# Shaping a helical minibinder against ribosomal protein bS6

A methionine lies exposed on the β-sheet of small ribosomal subunit protein bS6 from Bacillota, in a nonpolar patch bordered by charged and aromatic side chains. The starting binder, 66 residues long, lays two helices across this site.

Target sequence: MNKYELVYILKSNVEEEKRNQLLDKFRGIIEADGTIENVDEWGNRRLAYEINKINEGYYTLVNFSAAADVPKELDRNLKIADEVIRHMIIRLEK

Starting binder: NPPSISEELLLGFVNALVAMIEDEGIPEDKWEAVIKEMAEIFLGKRGIDADDYLEEIIELVEEGLQ

Predicted structure:
């Protein structure tokens, strides 16, 4: 089990219902072989540079512990979700 | 004592930035802006002023992207 921090950014036009569905999906992927320690929704923030004519995004941070295969599956699912404009998964200290 | 970041944690953050920049194909002229944004989030959450580490992070990320 390793500790991770996921940062993902949704398009600012994604409605709350869809945003919650996506969070639940990613939570389910983590919980298949891990534990969520904290979810921190920072909300809308300005992007460092415009992505596809969008200059804001909805930032969510998730701290979790999981088996090493979980971040790989999580990354795959984040890449294919049209609503996600940026993400990174940071491996923290053990 | 002011808060600081361990070398292991800093490298974990740098490695994630390298992967993100490569995966998204972020153009080189945007690297510093993106690095600063993500560093402010990551280090700020830990009570650390990102400006204190920004130049080192940029150098390490650029080395990883070579």
């Amino acid at each position: 089990m390793n500790k991770y921090e996921l940062v993902y950014i949704l398009k600012s036009n994604v409605e709350e219902e869809k945003r919650n569905q996506l969070l639940d999906k990613f939570r389910g992927i983590i919980e298949a072989d891990g534990t969520i320690e904290n979810v921190d929704e920072w909300g809308n923030r300005r992007l460092a540079y415009e992505i596809n004519k969008i200059n804001e995004g909805y930032y969510t941070l998730v701290n979790f512990s999981a088996a090493a295969d979980v971040p790989k599956e999580l990354d795959r699912n984040l890449k294919i979700a049209d609503e996600v404009i940026r993400h990174m998964i940071i491996r923290l200290e053990k | 004592n002011p808060p600081s970041i361990s070398e292991e944690l800093l490298l974990g953050f740098v490695n994630a930035l390298v992967a993100m920049i490569e995966d998204e194909g972020i153009p080189e002229d945007k690297w510093e802006a993106v690095i600063k944004e993500m560093a402010e989030i990551f280090l700020g959450k830990r009570g650390i002023d990102a400006d204190d580490y920004l130049e080192e992070i940029i150098e390490l990320v650029e080395e990883g992207l070579q």

Every structure and every effect on binding described here is computed, not measured. Each mutant is made from the incumbent, the best design so far, and compared with it. Target residues are labelled as such, and all others belong to the binder.

## Along the two contact helices

What does Ala19Lys do in helix 1?

Prediction: The mutation is helpful. Alanine has no steady contact with the target, whereas the longer, positive lysine forms a salt bridge with target Asp75. It also comes close to target Lys79, but the attraction appears to outweigh that repulsion. This mutant becomes the incumbent.

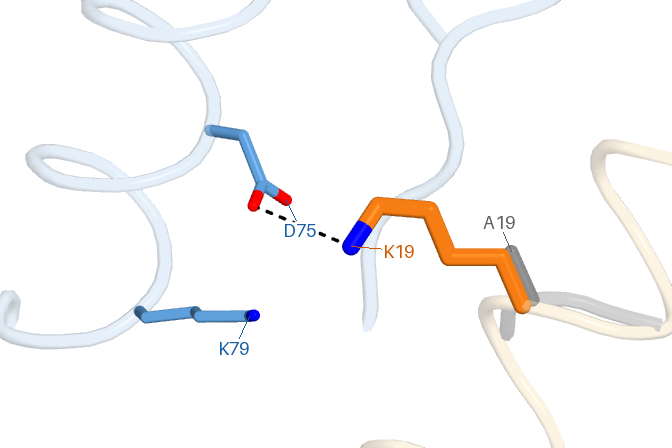
Ala19Lys is shown with the old side chain in gray, the new one in orange, and target Asp75 and Lys79 in blue. Each close-up shows one of several predicted models, with close polar atoms joined by dashes; a bond that most other predictions lack is treated as absent in the text.

How does Glu37Tyr fare in helix 2?

Prediction: Binding is expected to be weaker, so Glu37 stays. Glutamate hydrogen-bonds to target Tyr59, pairs with target Arg86 and rests against target Leu47. Tyrosine still lies against target Ala48 and Tyr59 but gives up those other interactions, and the missing polar bonds may be the main cost.

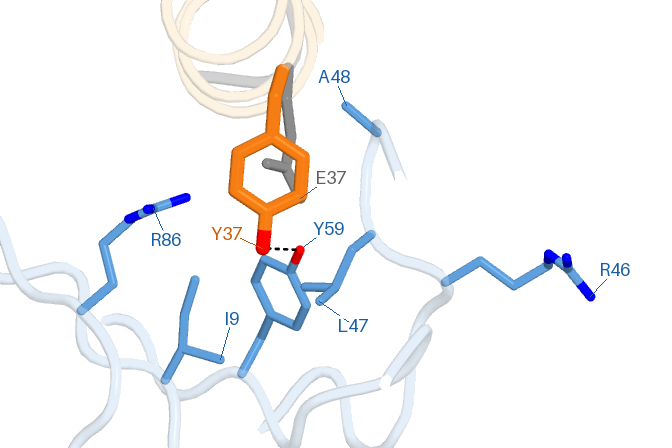
Glu37Tyr appears among target Leu47, Ala48, Tyr59 and Arg86.

What follows from Met20Leu in helix 1?

Prediction: The change is harmless, with no clear gain. Methionine spans target Arg86 and Met88. The shorter, branched leucine keeps only the arginine contact, while Ala16 picks up target Met88, perhaps compensating. The incumbent keeps Met20.

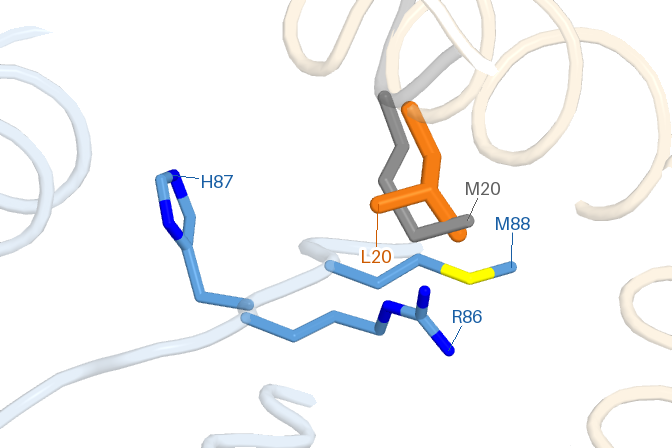
Met20Leu is drawn beside target Arg86, His87 and Met88.

What is the effect of Val34Thr in helix 2?

Prediction: Modelled binding is stronger. Valine simply touches target Tyr49, while threonine, similar in size, offers it a hydrogen bond. Elsewhere, Met20 gains contact with target His87 and Glu37 loses its salt bridge to target Arg86. A small polar group seems to suit the tyrosine's surroundings, and Thr34 is carried forward.

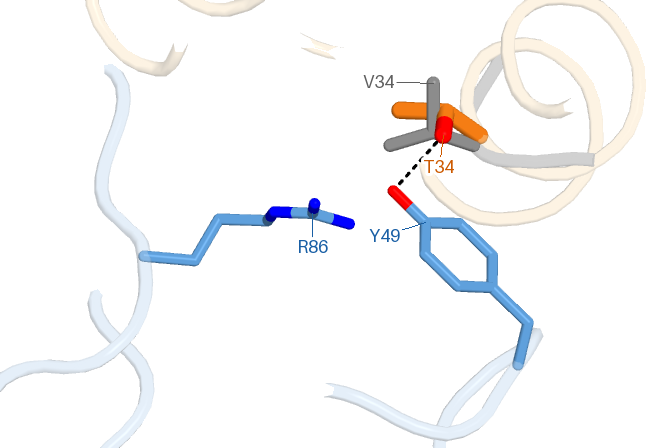
Val34Thr is shown with target Tyr49 and Arg86.

## Helices 2 and 3

What happens with Thr34Ala/Lys45Asn, both in helix 2?

Prediction: The pair is harmful and is set aside. Alanine touches target Tyr49 but lacks the hydroxyl to bond with it. Lys45 has a salt bridge to target Glu5 and a hydrogen bond to target Asn63, which the shorter, neutral asparagine trades for contact with target Trp42. Either mutation could be responsible, and the return of Glu37's salt bridge does not make up the difference.

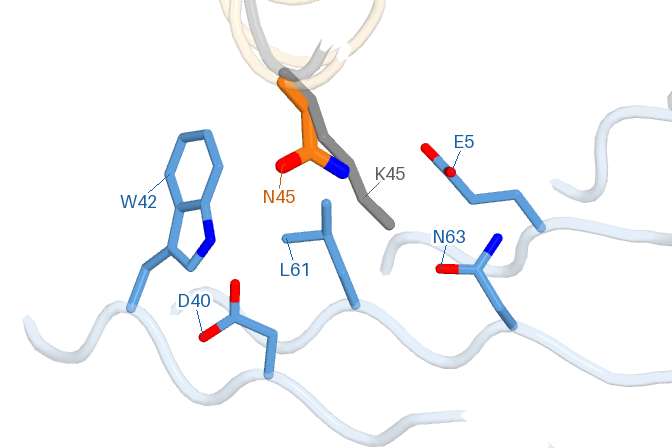
Lys45Asn appears with target Glu5, Trp42, Leu61 and Asn63.

How does the design respond to Glu62Lys in helix 3?

Prediction: Computed binding is about the same. Neither side chain has a lasting contact with the target, which probably explains why reversing the charge matters so little. Glu62 remains.

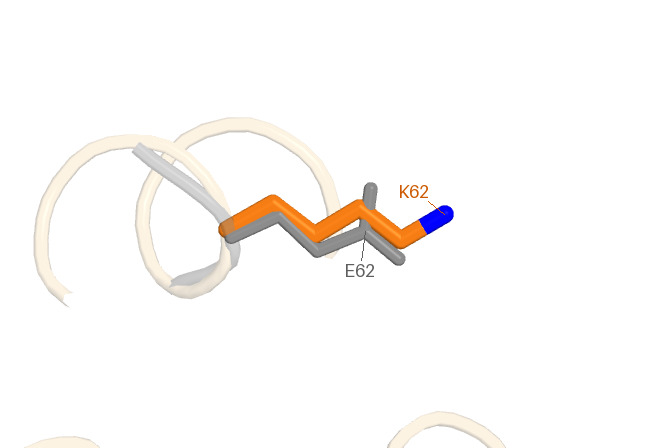
Glu62Lys is shown with no target residue near enough to draw.

What does Ile41Pro do in helix 2?

Prediction: Binding is modelled as weaker, and Ile41 stays. Isoleucine lies against the rings of target Trp42 and Tyr59, while proline reaches only the tryptophan. Proline also lacks the backbone NH that a helix uses for hydrogen bonding, so local distortion may add to the cost.

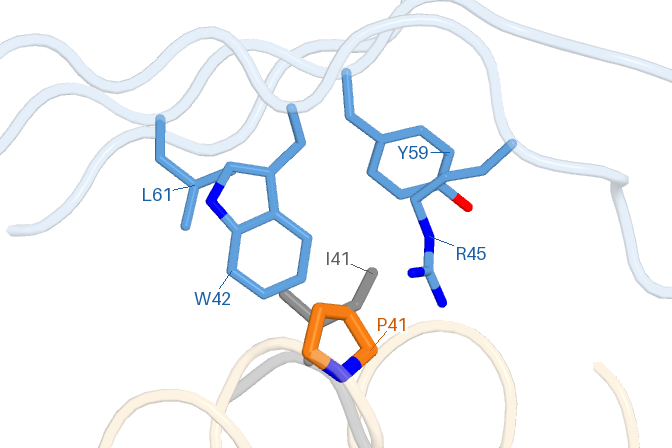
Ile41Pro is drawn near target Trp42, Tyr59 and Leu61.

## The nonpolar face of helix 1

How does Leu9Phe/Met20Trp fare?

Prediction: This mutant is very harmful and is dropped. Phenylalanine keeps leucine's contact with target Leu92 and adds target Ile90. Tryptophan stays on target Arg86 and Met88 but loses target His87, and neighbouring Lys19 loses its salt bridge. This mutant alone cannot show which enlargement is to blame.

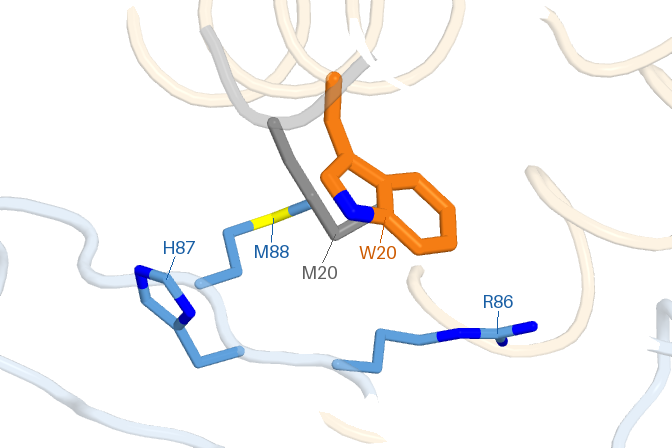
Met20Trp, from the double mutant, appears with target Arg86, His87 and Met88.

What does Met20Trp do alone?

Prediction: Modelled binding is far weaker, so tryptophan is enough for a large loss. It retains only target Arg86, while Lys19 parts from target Asp75 and Asp23 no longer packs against target Lys79. Since leucine is tolerated in an earlier incumbent, the likely problem is a bulky, rigid ring unsettling the helix. Met20 stays.

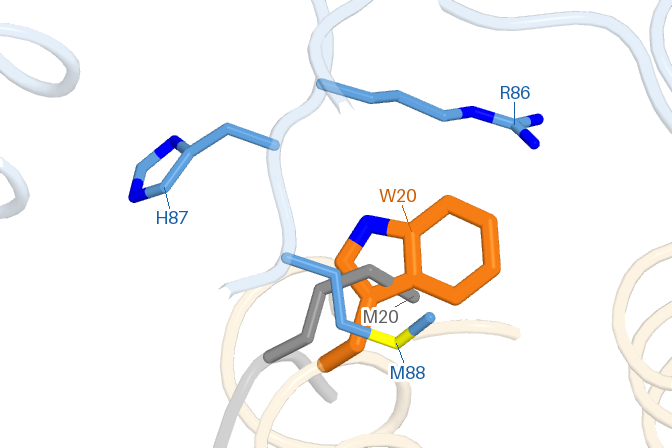
Met20Trp alone is shown beside target Arg86, His87 and Met88.

What comes of Phe13Leu?

Prediction: It is harmful to this incumbent, which keeps Phe13. The phenyl ring covers target Met88 and Ile90, whereas leucine only grazes them. Leu9 also loses target Leu92, and Met38 loses target Val7, suggesting a wider loosening of the nonpolar contacts.

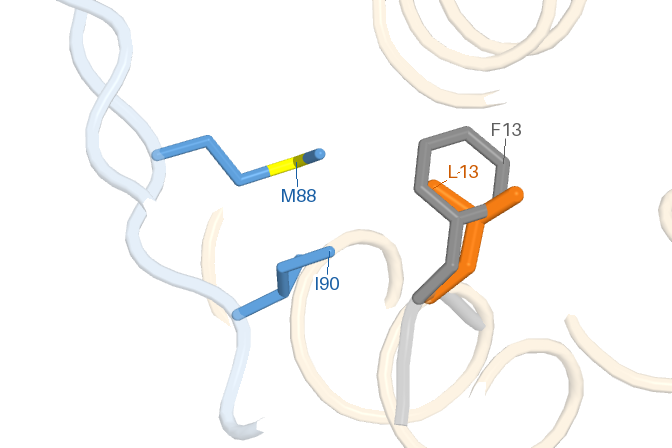
Phe13Leu is drawn with target Met88 and Ile90.

## Across the sheet and its flanking loop

What is the effect of Gly12Asn/Ala33Leu, one mutation in each contact helix?

Prediction: Together they are helpful, and both enter the incumbent. The original glycine and alanine hardly reach the target. Asn12 now rests on target Arg91 and hydrogen-bonds to its backbone, while Leu33 settles against target Tyr49. Ala16, Phe42 and Lys45 gain contacts too. Filling gaps at the margins plausibly explains the gain, though neither mutation can be credited separately.

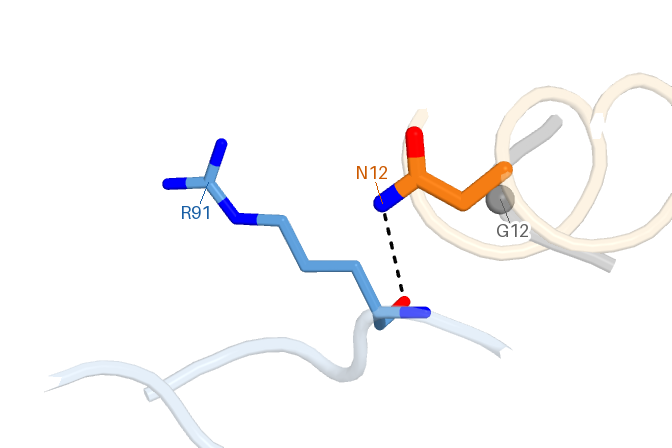
Gly12Asn is shown next to target Arg91.

How does Phe13Leu fare with Asn12 and Leu33 in place?

Prediction: Here it is harmless, leaving computed binding about level. Leucine again only skims target Met88 and Ile90, but this time Leu9 and Met38 keep their partners. The added contacts at the margins may steady the binder enough to tolerate a smaller side chain. With no clear gain, Phe13 remains.

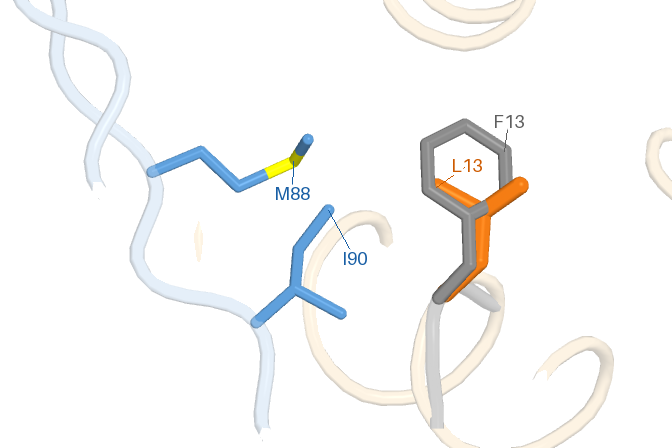
Phe13Leu appears again beside target Met88 and Ile90.

What follows from Met38Gln in helix 2?

Prediction: Binding is expected to be essentially unchanged. Methionine touches target Val7 and Met88, and glutamine, polar but similar in length, keeps the latter. The valine contact seems dispensable in this setting. The incumbent retains Met38.

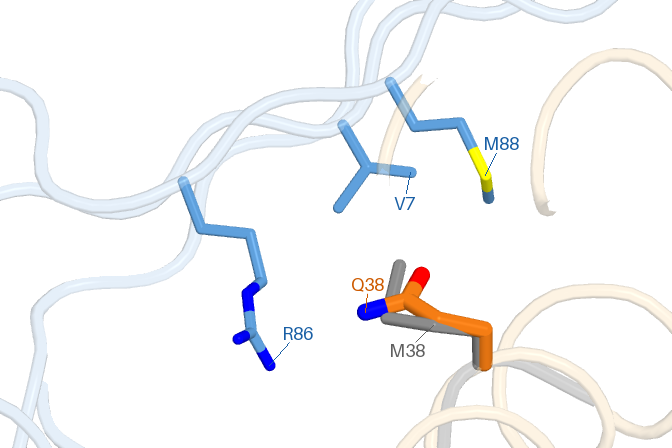
Met38Gln is drawn among target Val7, Arg86 and Met88.

What happens with Met20Trp/Lys45Leu?

Prediction: Computed binding is far weaker, and neither mutation is kept. Tryptophan again loses target His87. Leucine lies against target Trp42 and Leu61 but cannot replace lysine's bonds to target Glu5 and Asn63. Met20Trp alone causes a large loss in an earlier incumbent, so it could account for this one, leaving leucine's share unknown.

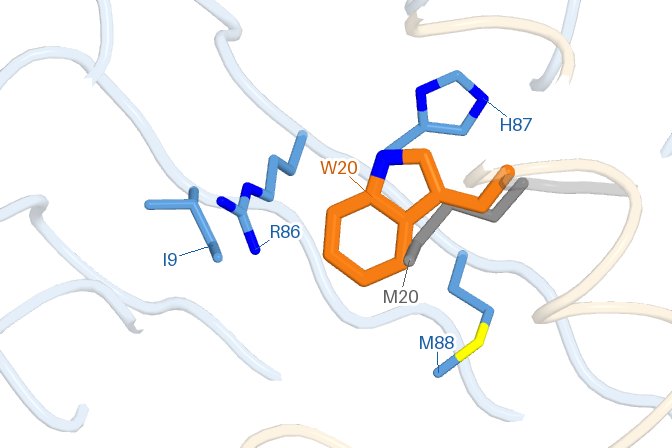
Met20Trp is shown with target Ile9, Arg86, His87 and Met88.

How does the design respond to Ala16Ser in helix 1?

Prediction: The mutation is harmless but offers no clear advantage, so Ala16 stays. Serine preserves the contacts with target Met88 and Ile90 and adds a hydrogen bond to the backbone of target Ile89. The cost of taking its hydroxyl out of water, or the packing lost at Asn12 and Phe42, may cancel that bond's value.

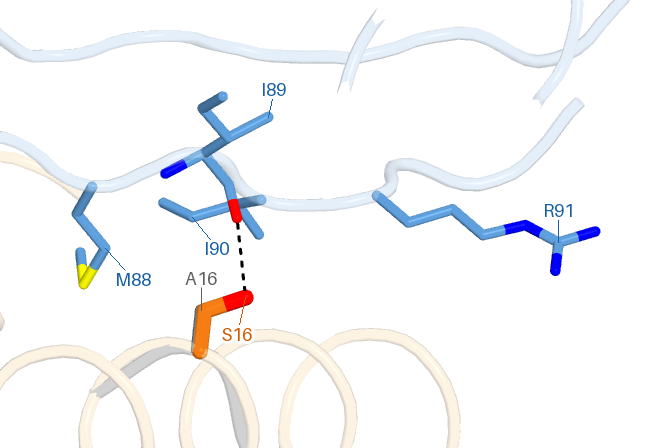
Ala16Ser appears alongside target Met88, Ile89, Ile90 and Arg91.

## The charged side chains of helix 2

What does Glu37Phe do?

Prediction: The substitution is harmful, and Glu37 is retained. Phenylalanine keeps contact with target Ala48 and Tyr59 and adds target Leu47, but it cannot make glutamate's hydrogen bond to the tyrosine. Thr34 also loses its bond to target Tyr49. Both aromatic replacements at position 37 forfeit the bond to target Tyr59, which suggests that it matters more than extra ring surface.

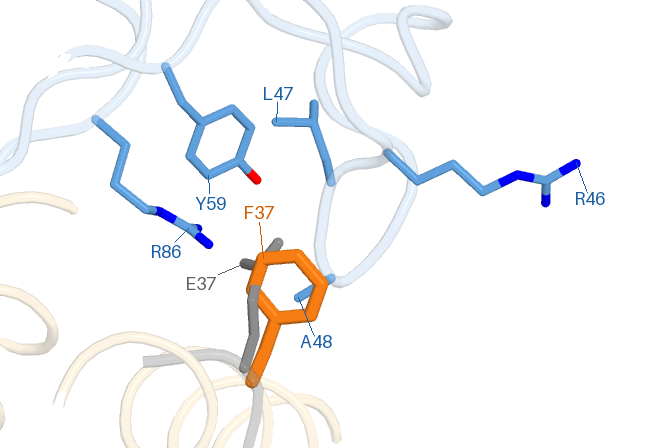
Glu37Phe is drawn with target Leu47, Ala48, Tyr59 and Arg86.

What comes of Arg46Lys?

Prediction: Modelled binding hardly changes. Arginine forms a salt bridge with target Glu5, whereas lysine, despite the same charge, finds no steady partner. Lys45 still pairs with that glutamate, which may make the bridge from position 46 redundant. Arg46 stays.

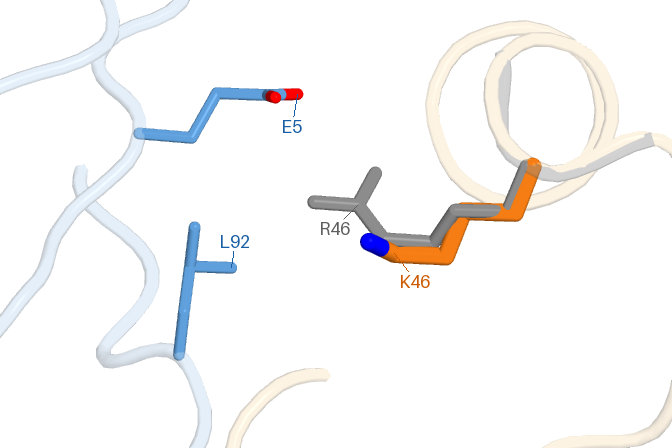
Arg46Lys is shown near target Glu5 and Leu92.

## The whole interface

The best design carries Gly12Asn/Ala19Lys/Ala33Leu/Val34Thr. Its predicted binding is far stronger than that of the starting binder, and its interface is modelled with confidence.

Final binder: NPPSISEELLLNFVNALVKMIEDEGIPEDKWELTIKEMAEIFLGKRGIDADDYLEEIIELVEEGLQ

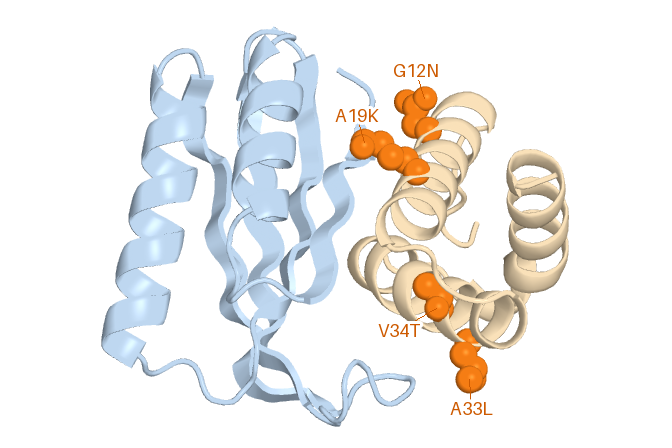
The final complex has the target in pale blue and the binder in pale orange, with side chains that differ from the start as orange spheres.

The predictions favor a nonpolar centre over target Met88 and Ile90, supplied by Phe13, Ala16, Leu17, Met20 and Met38, with Ile41 against target Trp42 and Tyr59. Position 20 suits an aliphatic side chain such as methionine or leucine. Position 16 accepts a small serine and position 38 a glutamine, while leucine at 13 is tolerated only in the design with Asn12 and Leu33.

Around that centre, they favor side chains matched to nearby partners: lysine at 19 for target Asp75, threonine at 34 for target Tyr49 and glutamate at 37 for target Tyr59. Asn12 and Leu33 are favored as a pair, reaching target Arg91 and Tyr49. Keeping Lys45 for target Glu5 and Asn63 looks prudent, although it is never changed alone.

The changes to avoid, by these predictions, are tryptophan at 20 above all, aromatic rings at 37 and proline at 41.